# Designing a minibinder for the strand edge of a carbonic anhydrase

The edge of a β-sheet poses a double chemical problem. Its backbone amides and carbonyls need hydrogen-bond partners, while the side chains around it, some oily and some charged, need a complementary surface. Here the edge belonged to a fungal carbonic anhydrase from Sordariomyceta, and a 71-residue minibinder met it with a strand and a neighboring helix.

Target sequence: MPSSPTVQELLKRNAQSAKNHEPIPTLTEISQLPAEQQLPMPKWFIVSCCDNRIDPFEILGLEKWDAVVVRSCAGRIAPQMQNLLFLDNVLHFTDVMIMHHTDCSAELFKNDDLRDILKERAPEESATIEELRLPGFDE

Starting binder: RRVRVVRIELDDDFGIYALVFRLTPSTRIYKRMRRRLLEGERLLREALKKRTYRVVEDDDDDDGIERILAL

Backbone model:
């Protein structure tokens, strides 16, 4: 038996979860609400590692509209700056949170190790590989 | 305001450390925001490596009393 779901299994799960789904307002509907009926807008921008052991909504007890959560390898802020700038213009955040954790794979596996692997696979691309912006903490 | 590093504890050997950065009109200047967030990430890494943290919040309305915020 496979240890991970197939696409068909995920669609089956979606069909079941959709039965209990509450309607999602469109951005147009949200923008047209009277001031006294405004939905709470997320005021936190949270960057977290994508490690499955870390779920910011669970760990912080976040409610649906508390935060925008972005996740990436290592939870580095630099690659998220453009998302922060763009979304801050729309949502006007009050705070940014960066979440890192111990036992992170980006601490254990270095960018240079990955570059060596990539160059072995495709030596002709070595210059491009050297310029990759990678999330490991050796940089 | 100040950058704050807090620890979120889940298990004995698995720690989560968070940096909190308050956005204000002055910190929305791109070069300043980027510099401050990158500096804060460095401090977050130092706290994580030492398995210790200290959060200092210097509020102009307070007497500068250190506060530790759990998130």
């Amino acid at each position: 038996m496979p240890s991970s779901p197939t696409v068909q299994e995920l669609l089956k799960r979606n069909a079941q979860s959709a039965k209990n789904h509450e309607p999602i307002p469109t951005l147009t509907e949200i923008s047209q609400l009277p001031a006294e009926q405004q939905l709470p807008m997320p005021k936190w921008f949270i960057v977290s590692c994508c490690d499955n052991r870390i779920d910011p909504f669970e760990i912080l007890g976040l409610e649906k509209w508390d935060a925008v959560v972005v996740r990436s390898c290592a939870g580095r802020i630099a690659p998220q700056m453009q998302n922060l700038l763009f979304l801050d213009n729309v949502l006007h955040f009050t705070d940014v949170m960066i979440m890192h954790h111990t036992d992170c794979s980006a601490e254990l596996f270095k960018n240079d190790d990955l570059r060596d692997i990539l160059k072995e696979r495709a030596p002709e691309e070595s210059a491009t590989i050297e310029e990759l912006r990678l999330p490991g903490f050796d940089e | 305001r100040r950058v704050r590093v807090v620890r979120i504890e889940l298990d004995d050997d698995f720690g989560i450390y968070a940096l909190v950065f308050r956005l204000t009109p002055s910190t929305r200047i791109y070069k300043r925001m980027r510099r401050r967030l990158l500096e804060g990430e460095r401090l977050l890494r130092e706290a994580l490596k030492k398995r210790t943290y200290r959060v200092v919040e210097d509020d102009d309305d307070d007497d500068g009393i250190e506060r530790i915020l759990a998130l």

All structures were computer models, and all binding outcomes were predictions drawn from them, not measurements. Each variant was built on and compared with the reference, the best design up to that point. Mutations always refer to the binder.

## The paired strand and nearby residues

The first variant was V20N/L23E/Y30R. In the binder, strand residue Val20 lay against target Trp44, loop residue Leu23 against target Phe93 and Val96, and helix residue Tyr30 against target Met81 and Leu85. Predicted binding was greatly reduced. No reliable pose emerged, plausibly because polar or charged groups now faced hydrophobic surfaces, though no single mutation could be blamed.

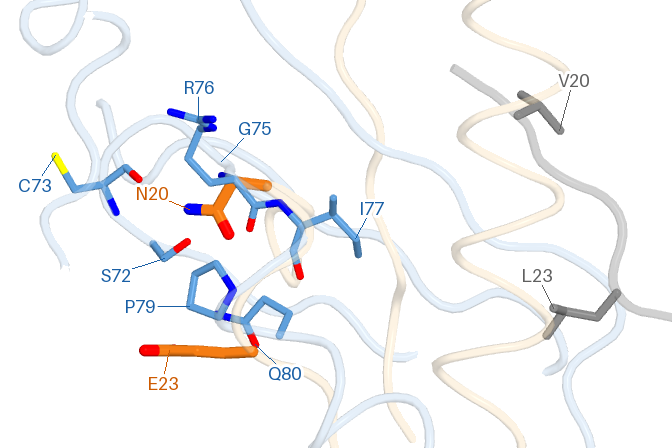
L23E and V20N overlaid on the starting pose, with old side chains gray, new ones orange and target residues, including Arg76 and Ile77, blue. Each close-up shows one of several predicted models, with close polar atoms joined by dashes; the text follows the consensus of the predictions, so the two can differ.

L10Y changed a loop leucine that rested on target Ile59. It was predicted to stabilize the complex and became the reference. Tyrosine kept that contact, and its broader ring may have covered the isoleucine better.

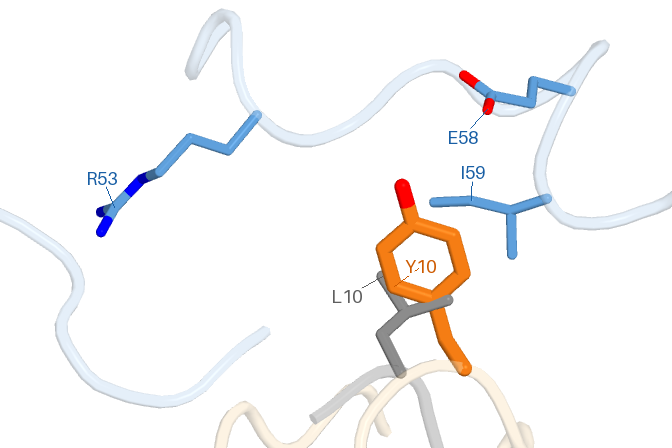
L10Y with target Arg53, Glu58 and Ile59.

G15L added a side chain just before the strand, where the glycine backbone hydrogen-bonded to target Thr102. Predicted binding was unchanged. Leucine preserved the bonds and leaned on Thr102, suggesting room for a side chain but little reward for one.

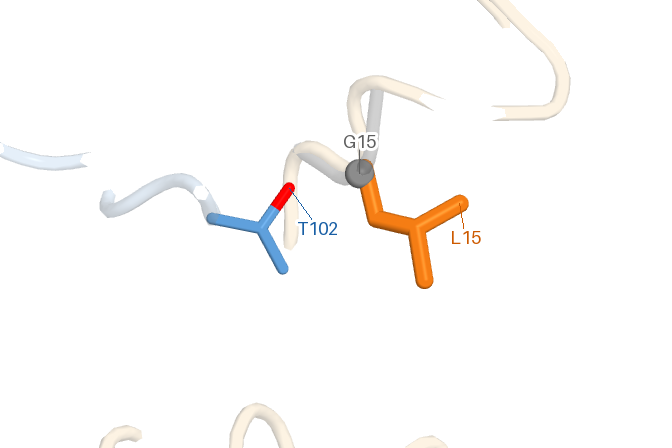
G15L beside target Thr102.

## The helix face and its surroundings

L48T shortened a helix residue that touched target His100, His101 and Thr102. It made no appreciable difference to predicted binding. Threonine still reached His101 and Thr102, so the lost His100 contact was probably dispensable.

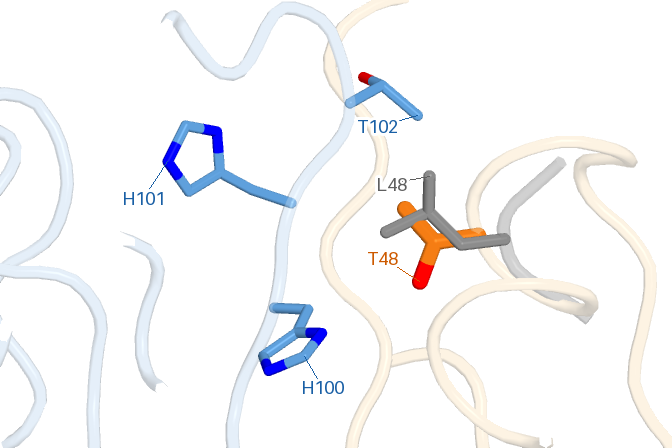
L48T with target His100, His101 and Thr102.

In F21V/R28E/E41D, the binder's Phe21 had paired through its backbone with target Val96, while Arg28 and Glu41 had formed salt bridges with target Asp88 and Arg76, respectively. The combination was predicted to destabilize the complex severely. Val21 retained the pairing and Asp41 the bridge, but Glu28 had no stable partner. Reversing the charge opposite Asp88 was a likely cause, although it was not tested alone.

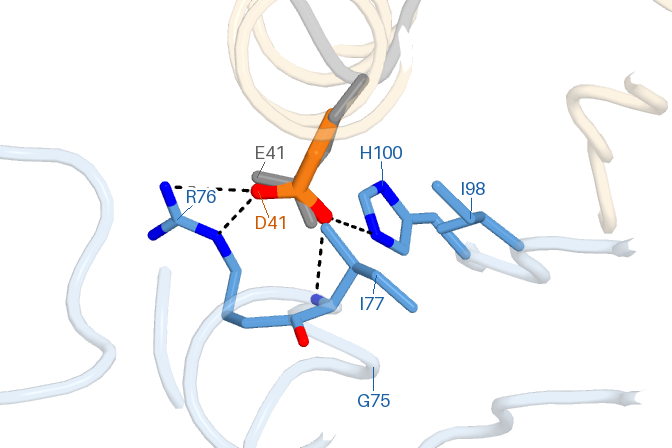
E41D among target Arg76, Ile77, Ile98 and His100.

L38Y/E41V/R45A altered the middle of the helix. Leu38 had only grazed target Ile77 and Ala78, Glu41 had paired with target Arg76, and Arg45 had bridged to target Glu107 while lying against His100 and Phe137. Predicted binding was reduced. Tyr38 settled onto Ile77 and Ala78, but the salt bridges disappeared, which probably outweighed the added packing.

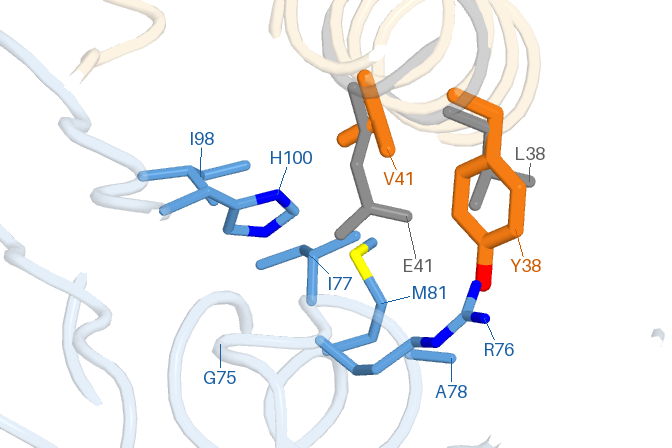
E41V and L38Y near target Arg76, Ile77, Ala78 and His100.

Y10V/G15Q/E41Y replaced the binder residues that met target Ile59, Thr102 and Arg76, respectively. It was predicted to impair binding. Gln15 kept its backbone bonds, but Val10 lost steady contact, and Tyr41 lay on target His100 without the salt bridge or the hydrogen bond to the Ile77 backbone. Either position's loss could have contributed.

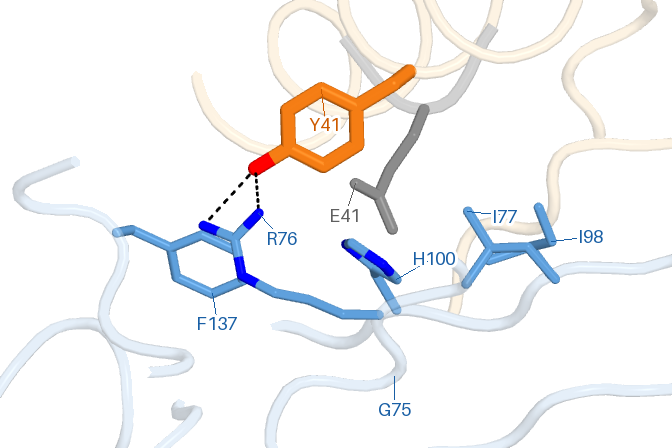
E41Y with target Arg76, Ile77, His100 and Phe137.

M33L exchanged a flexible helix side chain that spanned target Met81, Leu84 and Leu85. Predicted binding held steady. Leucine touched only Met81, so broad coverage from this position appeared unnecessary.

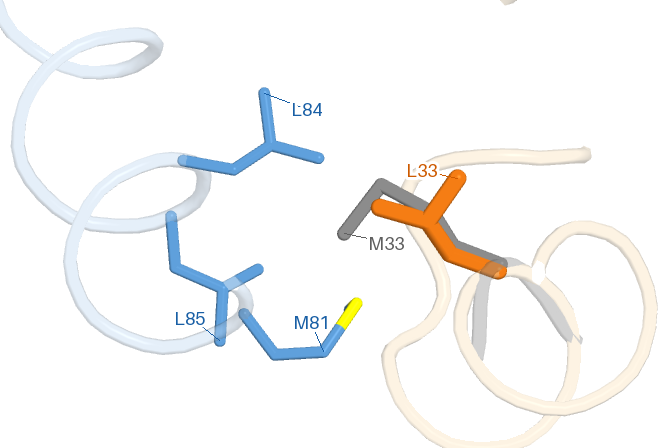
M33L facing target Met81, Leu84 and Leu85.

L48M revisited the leucine against target His100, His101 and Thr102. The complex was predicted to be about as stable as the reference. Methionine kept the same partners; together with the threonine result, this suggested a permissive position.

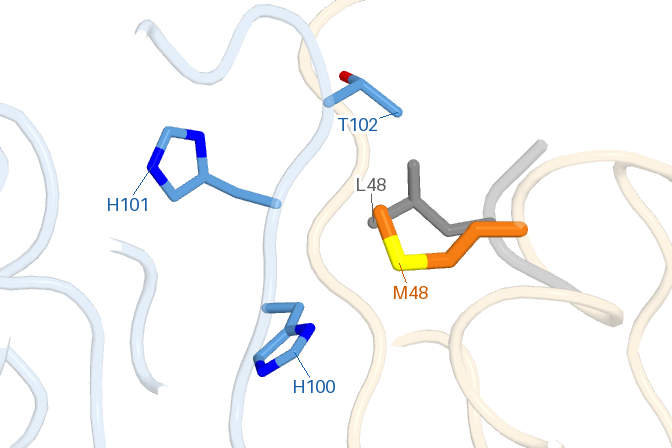
L48M with target His100, His101 and Thr102.

Y30W enlarged the ring resting on target Met81 and Leu85. This left predicted binding essentially unchanged. Tryptophan contacted only Leu85, where its large nonpolar face may have served as well as tyrosine's.

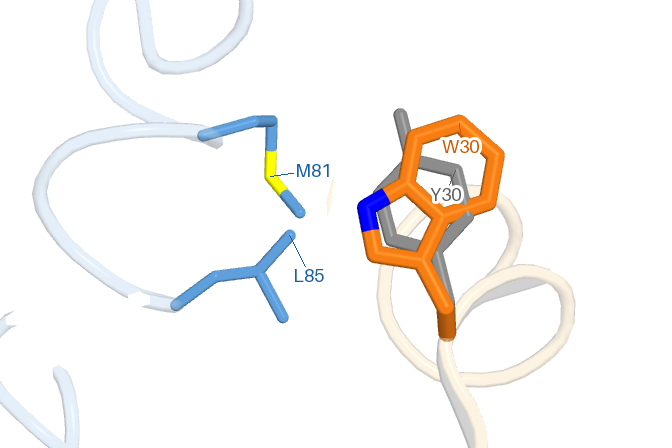
Y30W beside target Met81 and Leu85.

## Side chains along the strand

R22N removed a strand arginine that formed a salt bridge with target Asp95. No real change in binding was predicted. Asparagine hydrogen-bonded to the backbone of target Thr94 instead, so either this compensated or the bridge had contributed little.

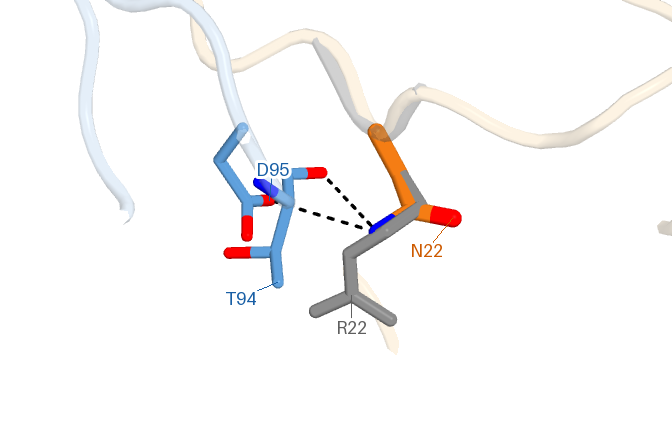
R22N with target Thr94 and Asp95.

I16V/V20I/M33L made conservative hydrophobic exchanges. Ile16 had touched target Ile54 and Met99, Val20 target Trp44, and Met33 the target's Met81, Leu84 and Leu85. Predicted binding was improved, and all three mutations entered the reference. Val16 kept Met99, Leu33 kept Met81, and Ile20 reached Met97 as well as Trp44, while the binder's Phe14 gained contact with target Asp103. Since M33L alone had been neutral, a better fit along the strand was the likelier explanation, but neither strand mutation was isolated.

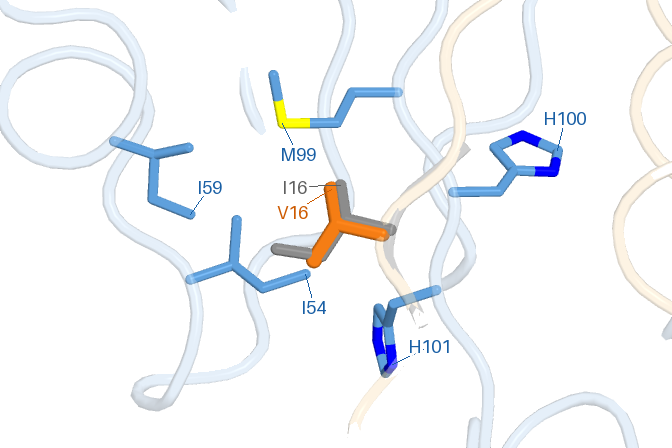
I16V near target Ile54, Ile59 and Met99.

F14Y/R22E/L23V changed both ends of the strand. Phe14 had nestled among target Arg53, Ile54, His101 and Asp103, Arg22 had paired with target Asp95, and Leu23 had covered target Phe93, Thr94 and Val96. The variant was predicted to destabilize the complex. Tyr14 hydrogen-bonded to Arg53 but left Ile54 and His101, Val23 no longer reached Phe93 or Val96, and Glu22 made only glancing contact. Lost packing or repulsion from Asp95 seemed more likely than the missing bridge, which R22N had given up without cost.

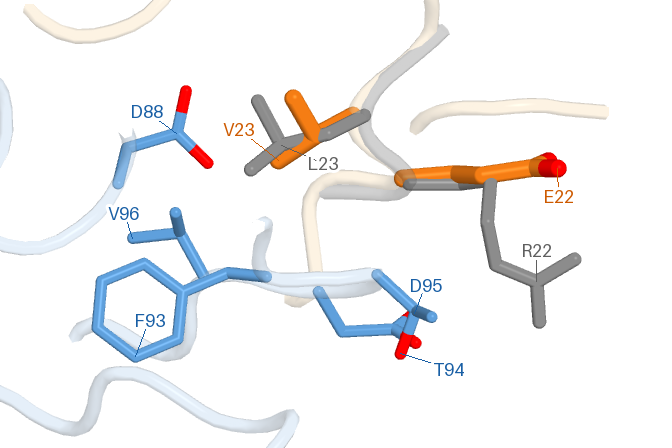
L23V and R22E with target Phe93, Thr94, Asp95 and Val96.

## Loop, strand and helix around the target's edge

G15D/Y30K/L38D introduced charges where the binder had met target Thr102, the Met81 and Leu85 patch, and Ala78, respectively. A large reduction in binding was predicted. Asp15 preserved the backbone bonds, Lys30 touched only Leu85, and Asp38 merely brushed target Ile77. Shedding water from charged groups beside nonpolar surfaces may have been costly, though the individual effects were unresolved.

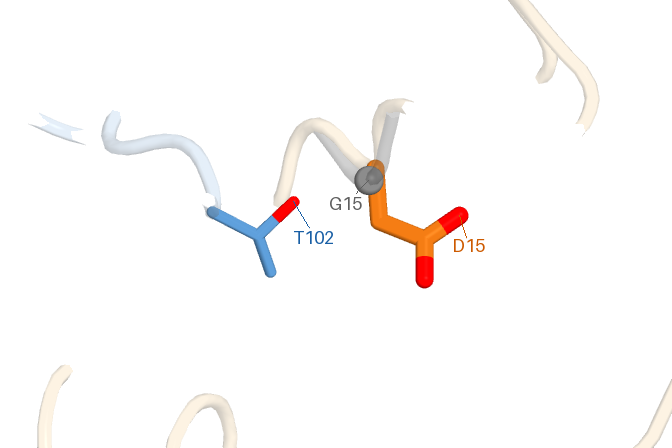
G15D beside target Thr102.

G15L was then tried on the updated reference, whose glycine still bonded to target Thr102. Predicted binding again stayed level. Leucine added the same contact with Thr102 as before, and the backbone bonds presumably remained what mattered.

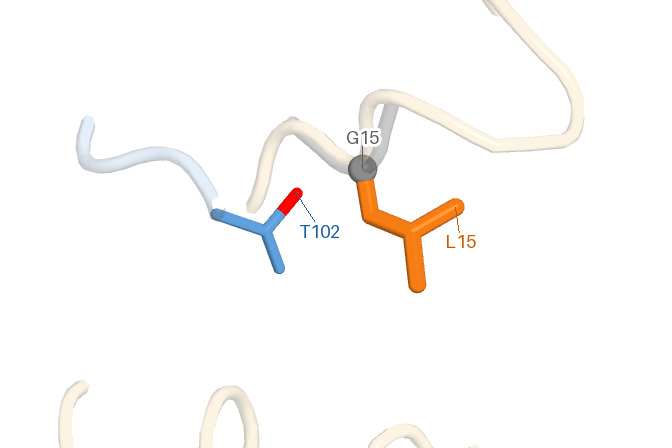
G15L against target Thr102.

L38Y, now alone, enlarged a helix leucine lying on target Ala78. It was predicted neither to improve nor to impair binding. The ring spread over target Ile77, Ala78 and Met81, but the binder's Tyr30 lost Met81, perhaps offsetting the gain. This pointed to the other mutations as the cause of the earlier L38Y/E41V/R45A result.

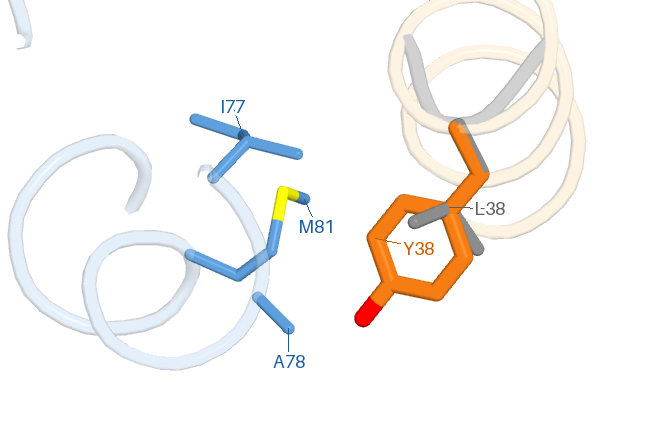
L38Y with target Ile77, Ala78 and Met81.

G15P/L19F/F21L changed residues whose backbones paired with target Thr102, Ile98 and Val96, respectively; Leu19 also rested on Ile98. Predicted binding was about the same. Strand pairing survived, Phe19 stayed on Ile98, and Pro15 traded part of its hydrogen bonding for packing against Thr102. The preserved strand register probably explained this tolerance.

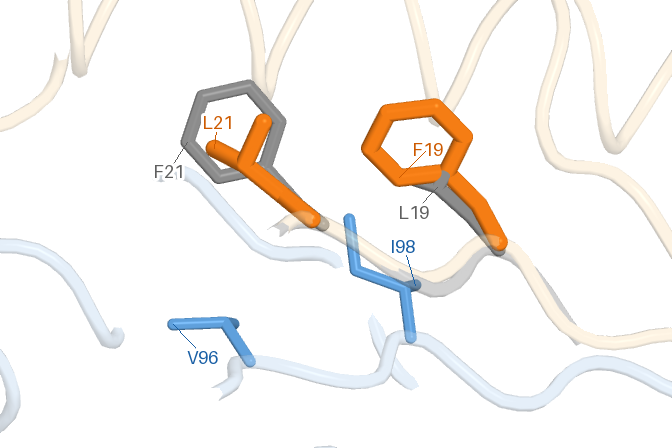
L19F and F21L opposite target Val96 and Ile98.

R45S shortened the helix arginine that bridged to target Glu107 and lay along His100 and Phe137. The mutation was predicted to impair binding. Serine lost the bridge and scarcely reached the rings, suggesting that arginine's charge, length or both were needed, as the earlier variant containing R45A had also implied.

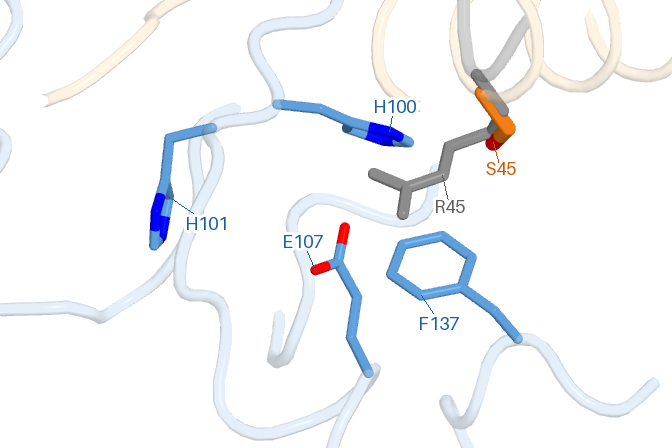
R45S with target His100, His101, Glu107 and Phe137.

## The assembled interface

The best design carried L10Y/I16V/V20I/M33L and was predicted to bind better than the starting design. In its confidently modeled interface, the binder's Tyr10 also hydrogen-bonded to the backbone of target Arg53.

Final binder: RRVRVVRIEYDDDFGVYALIFRLTPSTRIYKRLRRRLLEGERLLREALKKRTYRVVEDDDDDDGIERILAL

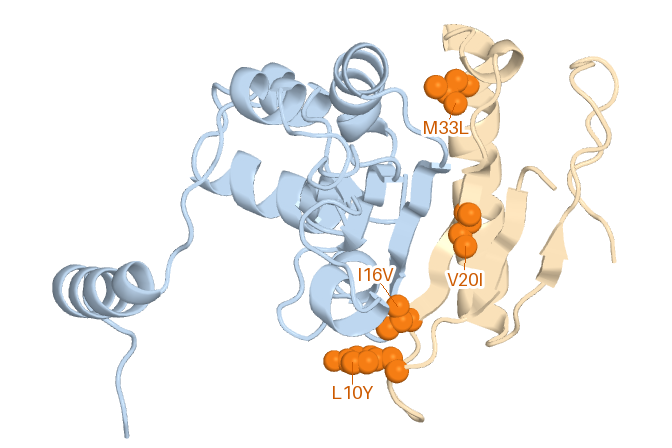
The final complex, with the target pale blue, the binder pale orange and side chains that differ from the start as orange spheres.

The predictions favored a binder strand paired with the target backbone from Thr94 to Thr102 and flanked by well-fitted hydrophobic side chains. These included binder Tyr10 on target Ile59 and, as a set, Val16 on Met99 and Ile20 on Trp44 and Met97. Evidence from combined mutations also favored keeping binder Phe14, Leu23 and an aromatic residue at position 30.

Among the charged residues, binder Arg45 opposite target Glu107 had the most direct support. Arg28 opposite Asp88 and Glu41 opposite Arg76 looked worth keeping, though neither was tested alone. Binder positions 15, 22, 33, 38 and 48 each accepted a substitution without predicted gain or loss. The predictions disfavored shortening Arg45 and, less certainly, placing acids opposite the target's aspartates or charges against its hydrophobic patches.